How does a binder grip a surface where several acidic side chains lie alongside an arginine and a few hydrophobic ones? That is the problem posed by this largely β-strand site on a WYL domain-containing protein, and the binder here is a nanobody. All structures are computed rather than measured, and every verdict on binding is a prediction drawn from a modelled interface.

Target: MLSYKKLYNVILRAEKGETYNSIKNRYSLGFLEETDLGSKMEIEFQTDSFEILSKQLIEYGSGIEIVQPDELKCITRKHLAQITNHCLNLI

Starting nanobody: EVQLVESGGRLVRTGGSLRLSCAASGSVSRISKIGWFRQAPGKEREVVALIYINIDYDWHADFVKGRFTISRDNAKNTVYLQMNSLKPEDTAVYYCAARFRGGEFSYWGQGTQVTVSS

The two are predicted to dock like this:
């Protein structure tokens, strides 16, 4: 009935305001801690899927930065490259 | 409990260098982040740099990037702030602060005054 899911810790930096509020709300169930860095908030939370998370993070553009882990950075770069190649092929 | 003691603050000329130290004692194994903050008269306290104990990662505020470097000596339970190319606007009381995982920055040193003359 219940299954065990591997959880991954993620650290993001988000611009204060709308981006931070959206991130905080969207990932509130996995929330661990946050740190006020002045113009940005740093948020640590848990997720069970880097594939899903990376696609969600792309929508924030330059409003977010992935601090950890490097695997999530790599996956997100890959998805962004795929989107870019698709868009360049559109006519 | 955690005790933090800052040292090294003094008067320096513009362009000069200074190294601040923060010695930690007590429940130091529980610290998840330790950092340097500063407060100039009449201004809000602001974070300068952080060191992440468990992931071996550092962060520096944009206004000090390239000039200040946070570092640590685990054998001495001490965190440093190397301050180069100092400017008058760096004049402030500098505080060392620590937090446990899931907590807030609740352990603070007494502060050390840095004054940069033109």
């Amino acid at each position: 009935m219940l299954s065990y899911k591997k959880l991954y810790n993620v650290i993001l930096r988000a611009e204060k305001g709308e981006t931070y509020n959206s991130i905080k709300n969207r990932y509130s169930l996995g929330f661990l801690e946050e740190t006020d860095l002045g113009s940005k908030m740093e948020i640590e939370f848990q997720t069970d899927s880097f594939e899903i998370l990376s696609k969600q993070l792309i929508e924030y553009g330059s409003g977010i930065e992935i601090v950890q882990p490097d695997e999530l950075k790599c996956i997100t770069r890959k998805h962004l490259a795929q989107i870019t190649n698709h868009c360049l092929n559109l006519i | 409990e955690v005790q933090l003691v800052e040292s090294g603050g003094r008067l320096v000329r513009t362009g000069g260098s200074l190294r601040l130290s923060c010695a930690a004692s007590g429940s130091v194994s529980r610290i998840s982040k330790i950092g340097w903050f500063r407060q100039a008269p009449g201004k809000e306290r602001e974070v300068v740099a952080l060191i992440y104990i468990n992931i071996d990662y550092d962060w520096h505020a944009d206004f000090v990037k390239g000039r200040f470097t946070i570092s640590r000596d685990n054998a001495k339970n001490t965190v440093y702030l190397q301050m180069n190319s100092l400017k008058p606007e760096d004049t402030a009381v500098y505080y060392c602060a620590a937090r446990f995982r899931g907590g807030e920055f609740s352990y603070w040193g007494q502060g050390t005054q840095v004054t940069v003359s033109s």

Numbering runs sequentially along each chain, not by an antibody scheme, and residues belong to the binder unless marked as the target's. Each variant is made from the template, the best design so far.

## Variant 1

K33 and R101 form salt bridges with target E33 and E44 respectively, while W59 rests on target R13 and L37. Which binds more strongly, K33Y+W59V+R101K or the template?

Prediction: The template. The variant finds no reliable pose, so no single edit can be blamed.

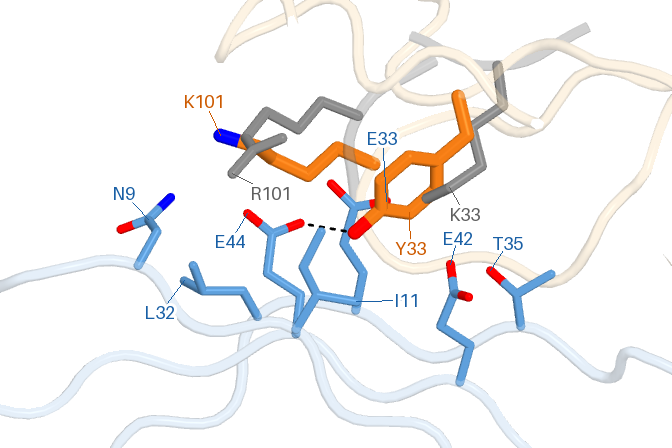
R101K and K33Y near target E33, E42 and E44, with old side chains gray, new ones orange and target residues blue. These views use one predicted model apiece and draw its polar contacts as dashes; only those that persist from model to model count as bonds in the text.

## Variant 2

Besides W59's packing, G102's backbone hydrogen-bonds to target E33, while F100 and F105 graze target E33 and T35. What does W59R+F100Q+G102V+F105Y do to binding?

Prediction: It weakens, and the binder's placement is uncertain. An arginine facing target R13 may be repelled.

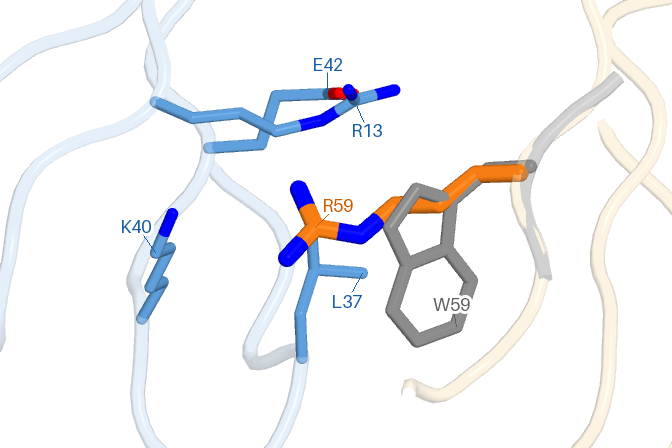
W59R, laid onto the earlier pose, with target R13 and L37.

## Variant 3

I55 in CDR2 lies against target Q68; E104 in CDR3 has no stable contact. If built, would I55V+E104P outbind the template?

Prediction: Most likely, and it becomes the template. Neither new residue holds a contact, but R101 gains a salt bridge to target E33. Removing a negative charge near an acidic surface, or stiffening CDR3 with proline, may help.

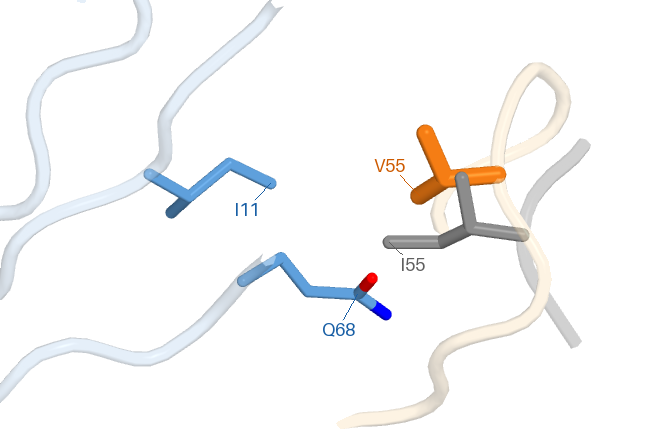
I55V with target I11 and Q68.

## Variant 4

In CDR2, I53 has no lasting contact, while Y57 hydrogen-bonds to target R13 and leans on target V67. I53M+Y57D: keep or toss?

Prediction: Toss; binding worsens. No dependable pose emerges, perhaps because this arrangement needs the tyrosine's packing.

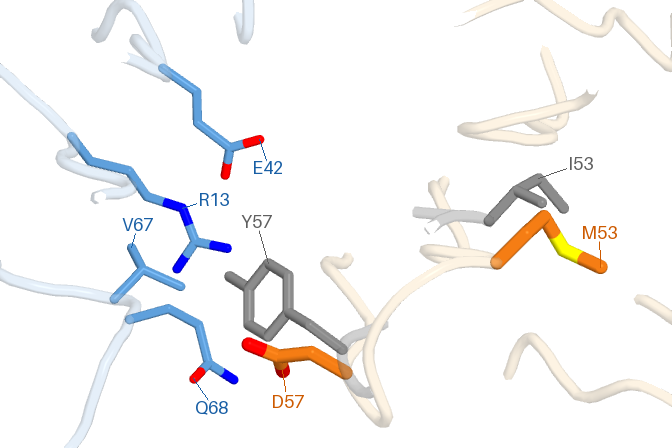
Y57D and I53M with target R13 and V67.

## Variant 5

N54 has no steady partner, whereas Y57 meets target R13 and V67. Could N54R+Y57D tighten the hold?

Prediction: No, it is far looser, with no settled pose. Y57D is the common suspect in these two losses, though neither isolates it.

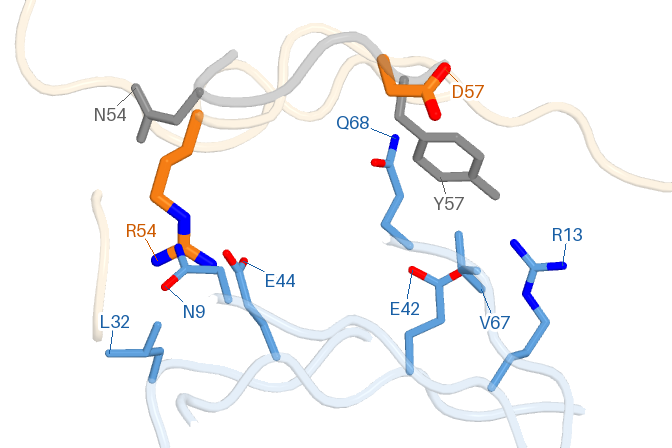
Y57D and N54R, laid onto the earlier pose, with target R13, V67 and Q68.

## Variant 6

R99 hydrogen-bonds to target T35 and the target E34 backbone, and R101 pairs with target E33 and E44. D56 grazes target Q68; G103 has no regular contact. Which binds more strongly, D56R+R99K+R101A+G103R or the template?

Prediction: The variant, which becomes the template. The pose shifts: K99 pairs with target E33 and lies on target T35, while the other new residues touch little. K33 trades target E33 for target E42 and T35, Y52 takes over from Y57 in bonding to target R13, and W59 leaves target L37. Redistributed positive charge may suit the acids better.

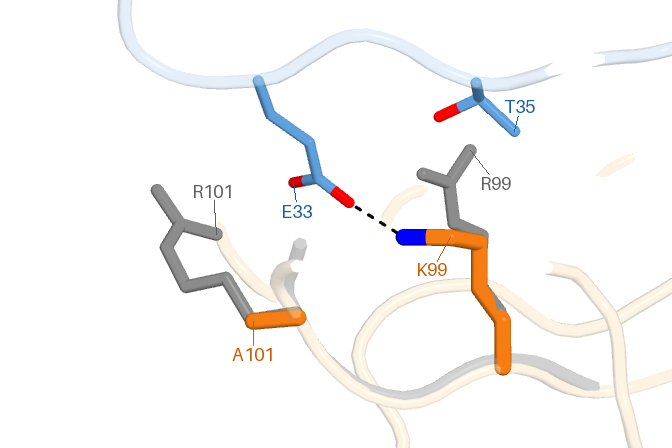
R99K and R101A with target E33 and T35, the old binder laid onto the new pose.

## Variant 7

Y52 in CDR2 hydrogen-bonds to target R13 and E42 and sits against target I11, E42 and V67. What does Y52F do to binding?

Prediction: It becomes much weaker, and no convincing pose remains. Only the hydroxyl is removed, suggesting that its ability to both donate and accept hydrogen bonds anchors the interface.

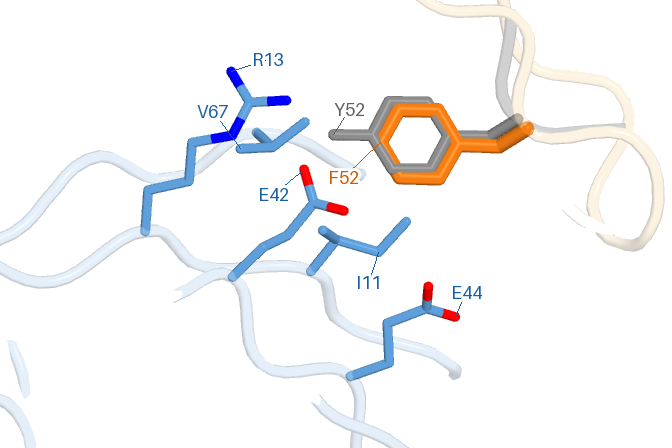
Y52F with target R13, E42 and V67.

## Variant 8

Y57 now bonds to the target V67 backbone and rests on target V67 and Q68; I53 and D58 lack stable contacts. If built, would I53M+Y57D+D58T beat the template?

Prediction: Most likely, and all three edits carry forward. In a shifted pose, D57 forms a salt bridge with target R13, which T58 brushes. W59 regains target L37, and K99 and the G102 backbone engage target E44, though some other contacts lapse. Since I53M+Y57D lost earlier, the gain probably depends on D58T, the changed template, or both.

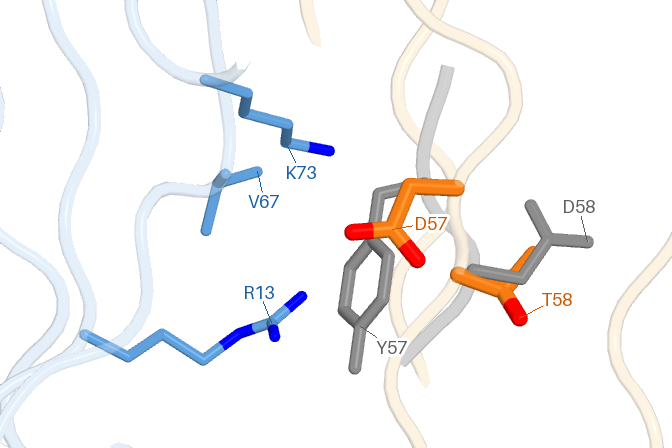
Y57D and D58T with target R13 and V67, the old binder laid onto the new pose.

## Variant 9

Y52 bonds to target R13 and E42, and G102 to target E44. A101 skims target N9 and E44, and F105 target T35. Y52W+A101T+G102Q+F105Y: keep or toss?

Prediction: Toss; binding worsens greatly, leaving no trustworthy pose. Tryptophan is bulkier and lacks the hydroxyl, although the CDR3 edits may contribute too.

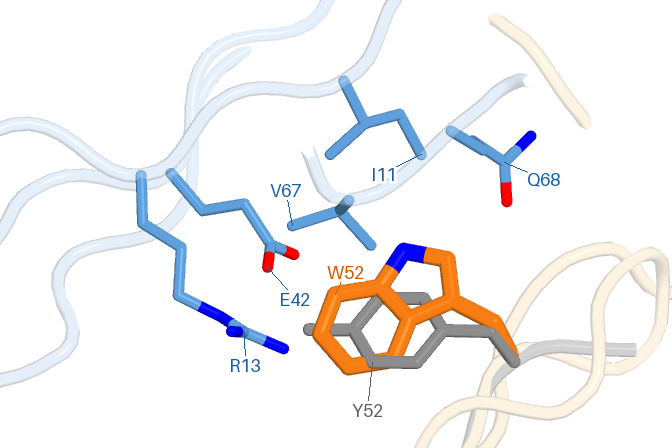
Y52W, laid onto the earlier pose, with target R13, E42 and V67.

## Variant 10

K33 in CDR1 forms a salt bridge with target E42. Could K33E give a tighter hold?

Prediction: No, a looser one. The new glutamate sits close to target E42 and E44, which probably repel it.

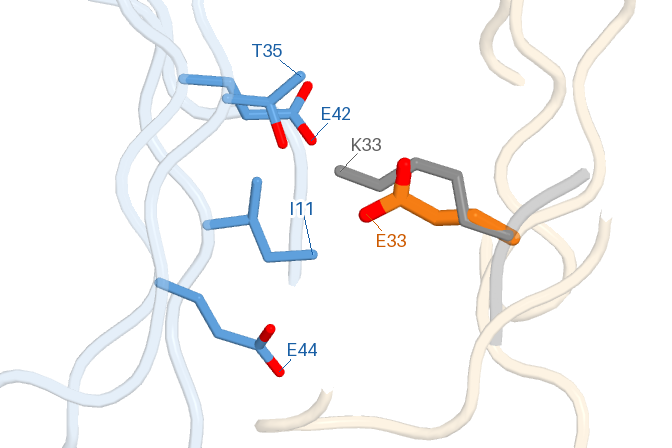
K33E with target E42 and E44.

## Variant 11

K33 pairs with target E42, M53 has no steady partner, and R103 brushes target E33. Which binds more strongly, K33R+M53L+R103G or the template?

Prediction: They look equivalent, so the template stays. R33 pairs with both target E42 and E44, but the extra salt bridge brings no evident net gain in this combination.

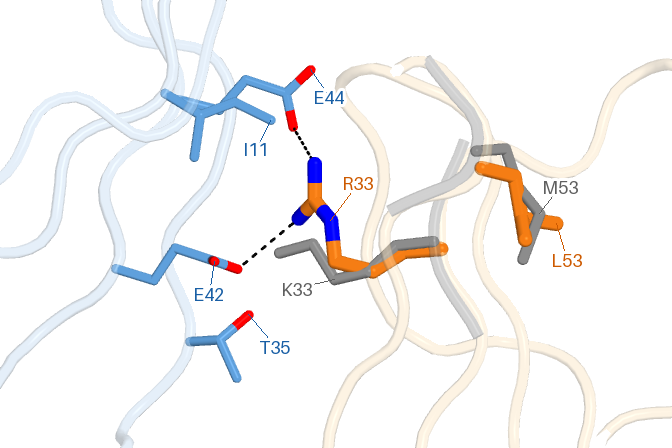
K33R and M53L with target E42 and E44.

## Variant 12

Alongside Y52's hydrogen bonds, V55 lies on target Q68 and W59 on target R13 and L37, while L50 grazes target L37 and E42. What does L50G+Y52G+V55A+W59G do to binding?

Prediction: It weakens sharply, and the binder cannot be placed reliably. Trimming these side chains probably strips away much of CDR2's contact surface and loosens the loop.

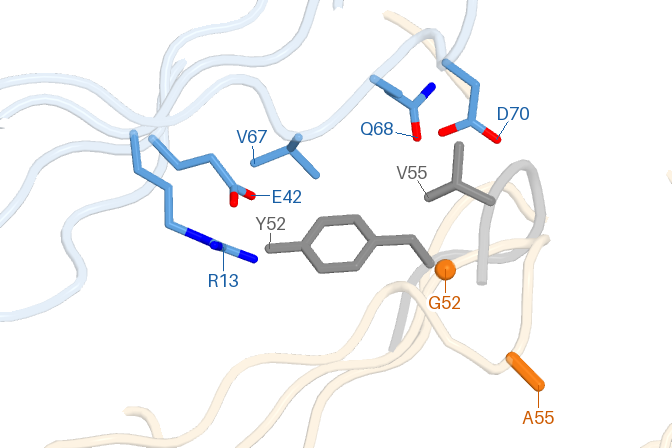
Y52G and V55A, laid onto the earlier pose, with target R13, E42 and Q68.

## Variant 13

N54 only just reaches target Q68. If built, would N54Y outbind the template?

Prediction: Probably not; they would be even, and the template stays. Tyrosine makes the same glancing contact, suggesting a peripheral position.

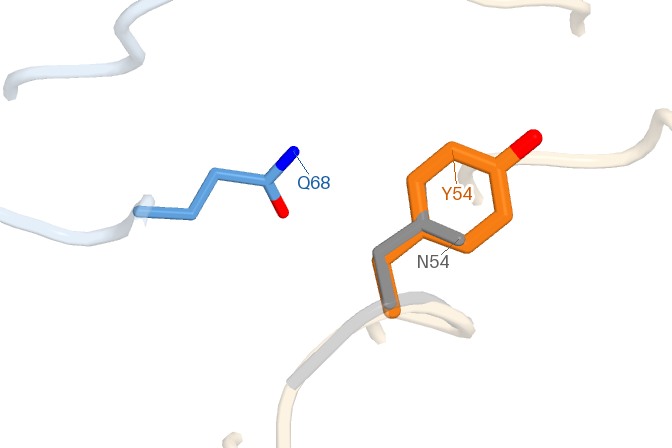
N54Y with target Q68.

## Variant 14

Y52 links target R13 and E42, and W59 covers target R13 and L37. Y52M+W59F: keep or toss?

Prediction: Toss; binding is far worse. F59 keeps the same partners, but M52 lies on target V67 and Q68 without the hydrogen bonds, and D57 ends up near the like-charged target E65. The missing hydroxyl is a likely cause.

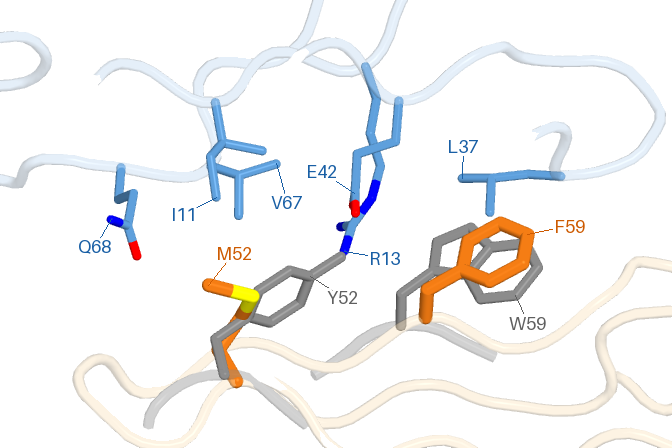
Y52M and W59F with target R13, L37, E42 and V67.

## Variant 15

Y52 bonds to target R13 and E42, and P104 now rests against target E33. Could Y52K+P104Y tighten the hold?

Prediction: No, it loosens. K52 pairs with target E42, Y104 finds no stable contact, and the pose shifts, parting D57 from target R13. Lysine can apparently serve only the acidic one of tyrosine's two charged partners.

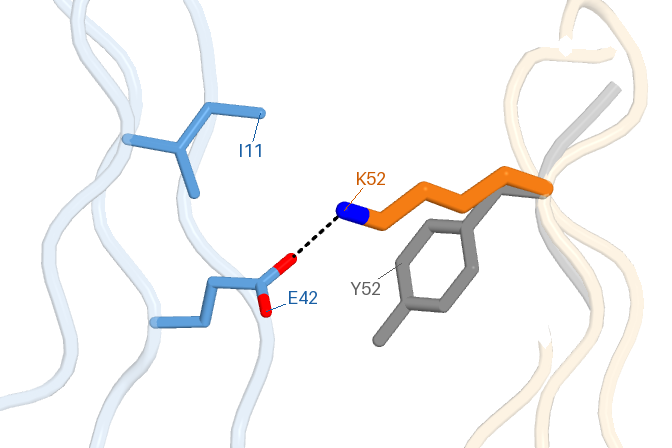
Y52K with target I11 and E42, the old binder laid onto the new pose.

## Variant 16

A101 in CDR3 lightly touches target N9 and E44. Which binds more strongly, A101R or the template?

Prediction: The template, by far. R101 forms salt bridges with target E33 and E44, but D57 loses target R13, and both V47 and W59 lose target L37. Accommodating the long side chain seems to cost more elsewhere than it earns locally.

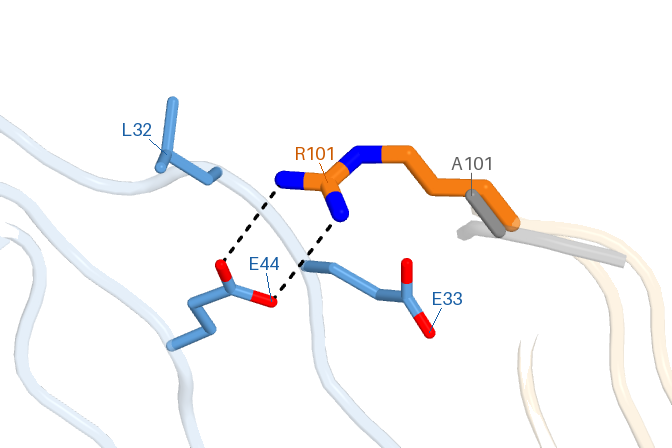
A101R with target E33 and E44, the old binder laid onto the new pose.

## Variant 17

Y52 meets target R13, E42 and V67, and P104 meets target E33. What does Y52A+P104L do to binding?

Prediction: It becomes much weaker, with no credible pose. Losing both ring and hydroxyl is a plausible reason, though P104L is not tested separately.

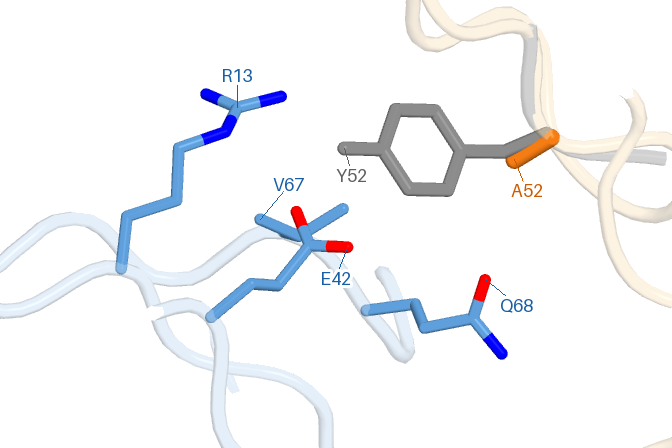
Y52A, laid onto the earlier pose, with target R13, E42 and V67.

## Variant 18

K33 still holds its salt bridge to target E42. If built, would K33T beat the template?

Prediction: Most likely, and the edit is kept. T33 makes no steady contact, while F105 settles onto target T35. The contacts do not fully explain the gain; perhaps lysine's salt bridge fails to repay the cost of shedding its water.

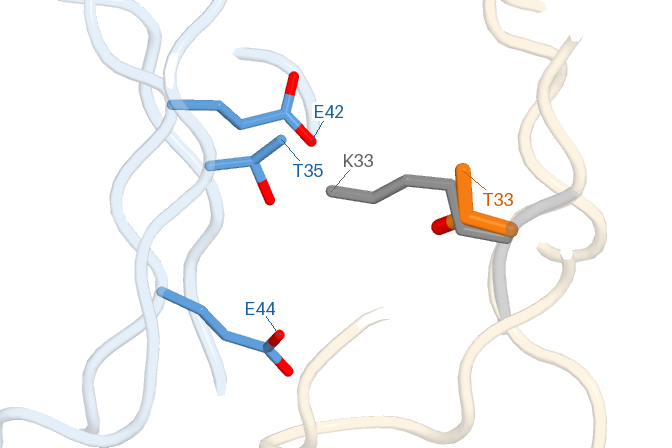
K33T with target T35, E42 and E44.

## What does this target want from a binder?

Variant 18 is the best design, carrying the edits of variants 3, 6 and 8 plus K33T. It is predicted to bind far better than the start, with moderate confidence in the modelled interface.

Final nanobody: EVQLVESGGRLVRTGGSLRLSCAASGSVSRISTIGWFRQAPGKEREVVALIYMNVRDTWHADFVKGRFTISRDNAKNTVYLQMNSLKPEDTAVYYCAAKFAGRPFSYWGQGTQVTVSS

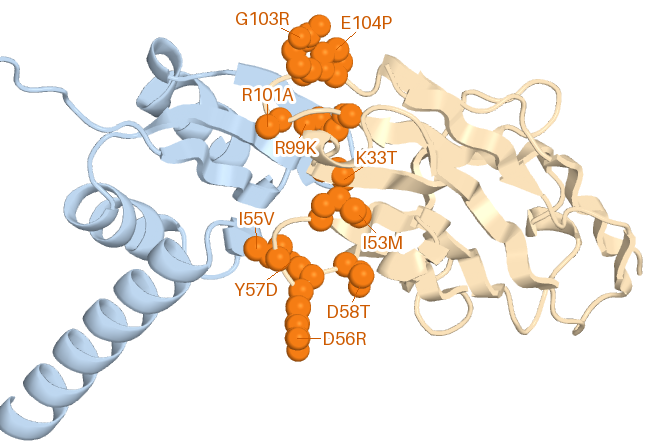
The final complex, target pale blue and binder pale orange, with side chains that differ from the start as orange spheres.

The predictions most clearly favor tyrosine at binder position 52, its hydroxyl linking target R13 and E42 and its ring against target V67. Every variant that replaces it falls behind. Around it, they favor aromatic W59 over target R13 and L37, framework V47 on target L37, and V55 on target Q68. D57 suits target R13, but only in the later context that includes T58.

In CDR3, the favored arrangement has positive K99 and the G102 backbone meeting target E44, a small residue at 101, and nonpolar P104 and F105 against target E33 and T35. At binder position 33, small, neutral threonine is preferred.

The predictions argue against an acid at 33, restoring arginine at 101 and stripping CDR2 of its large side chains. Even on this acidic surface, an extra salt bridge does not guarantee stronger predicted binding.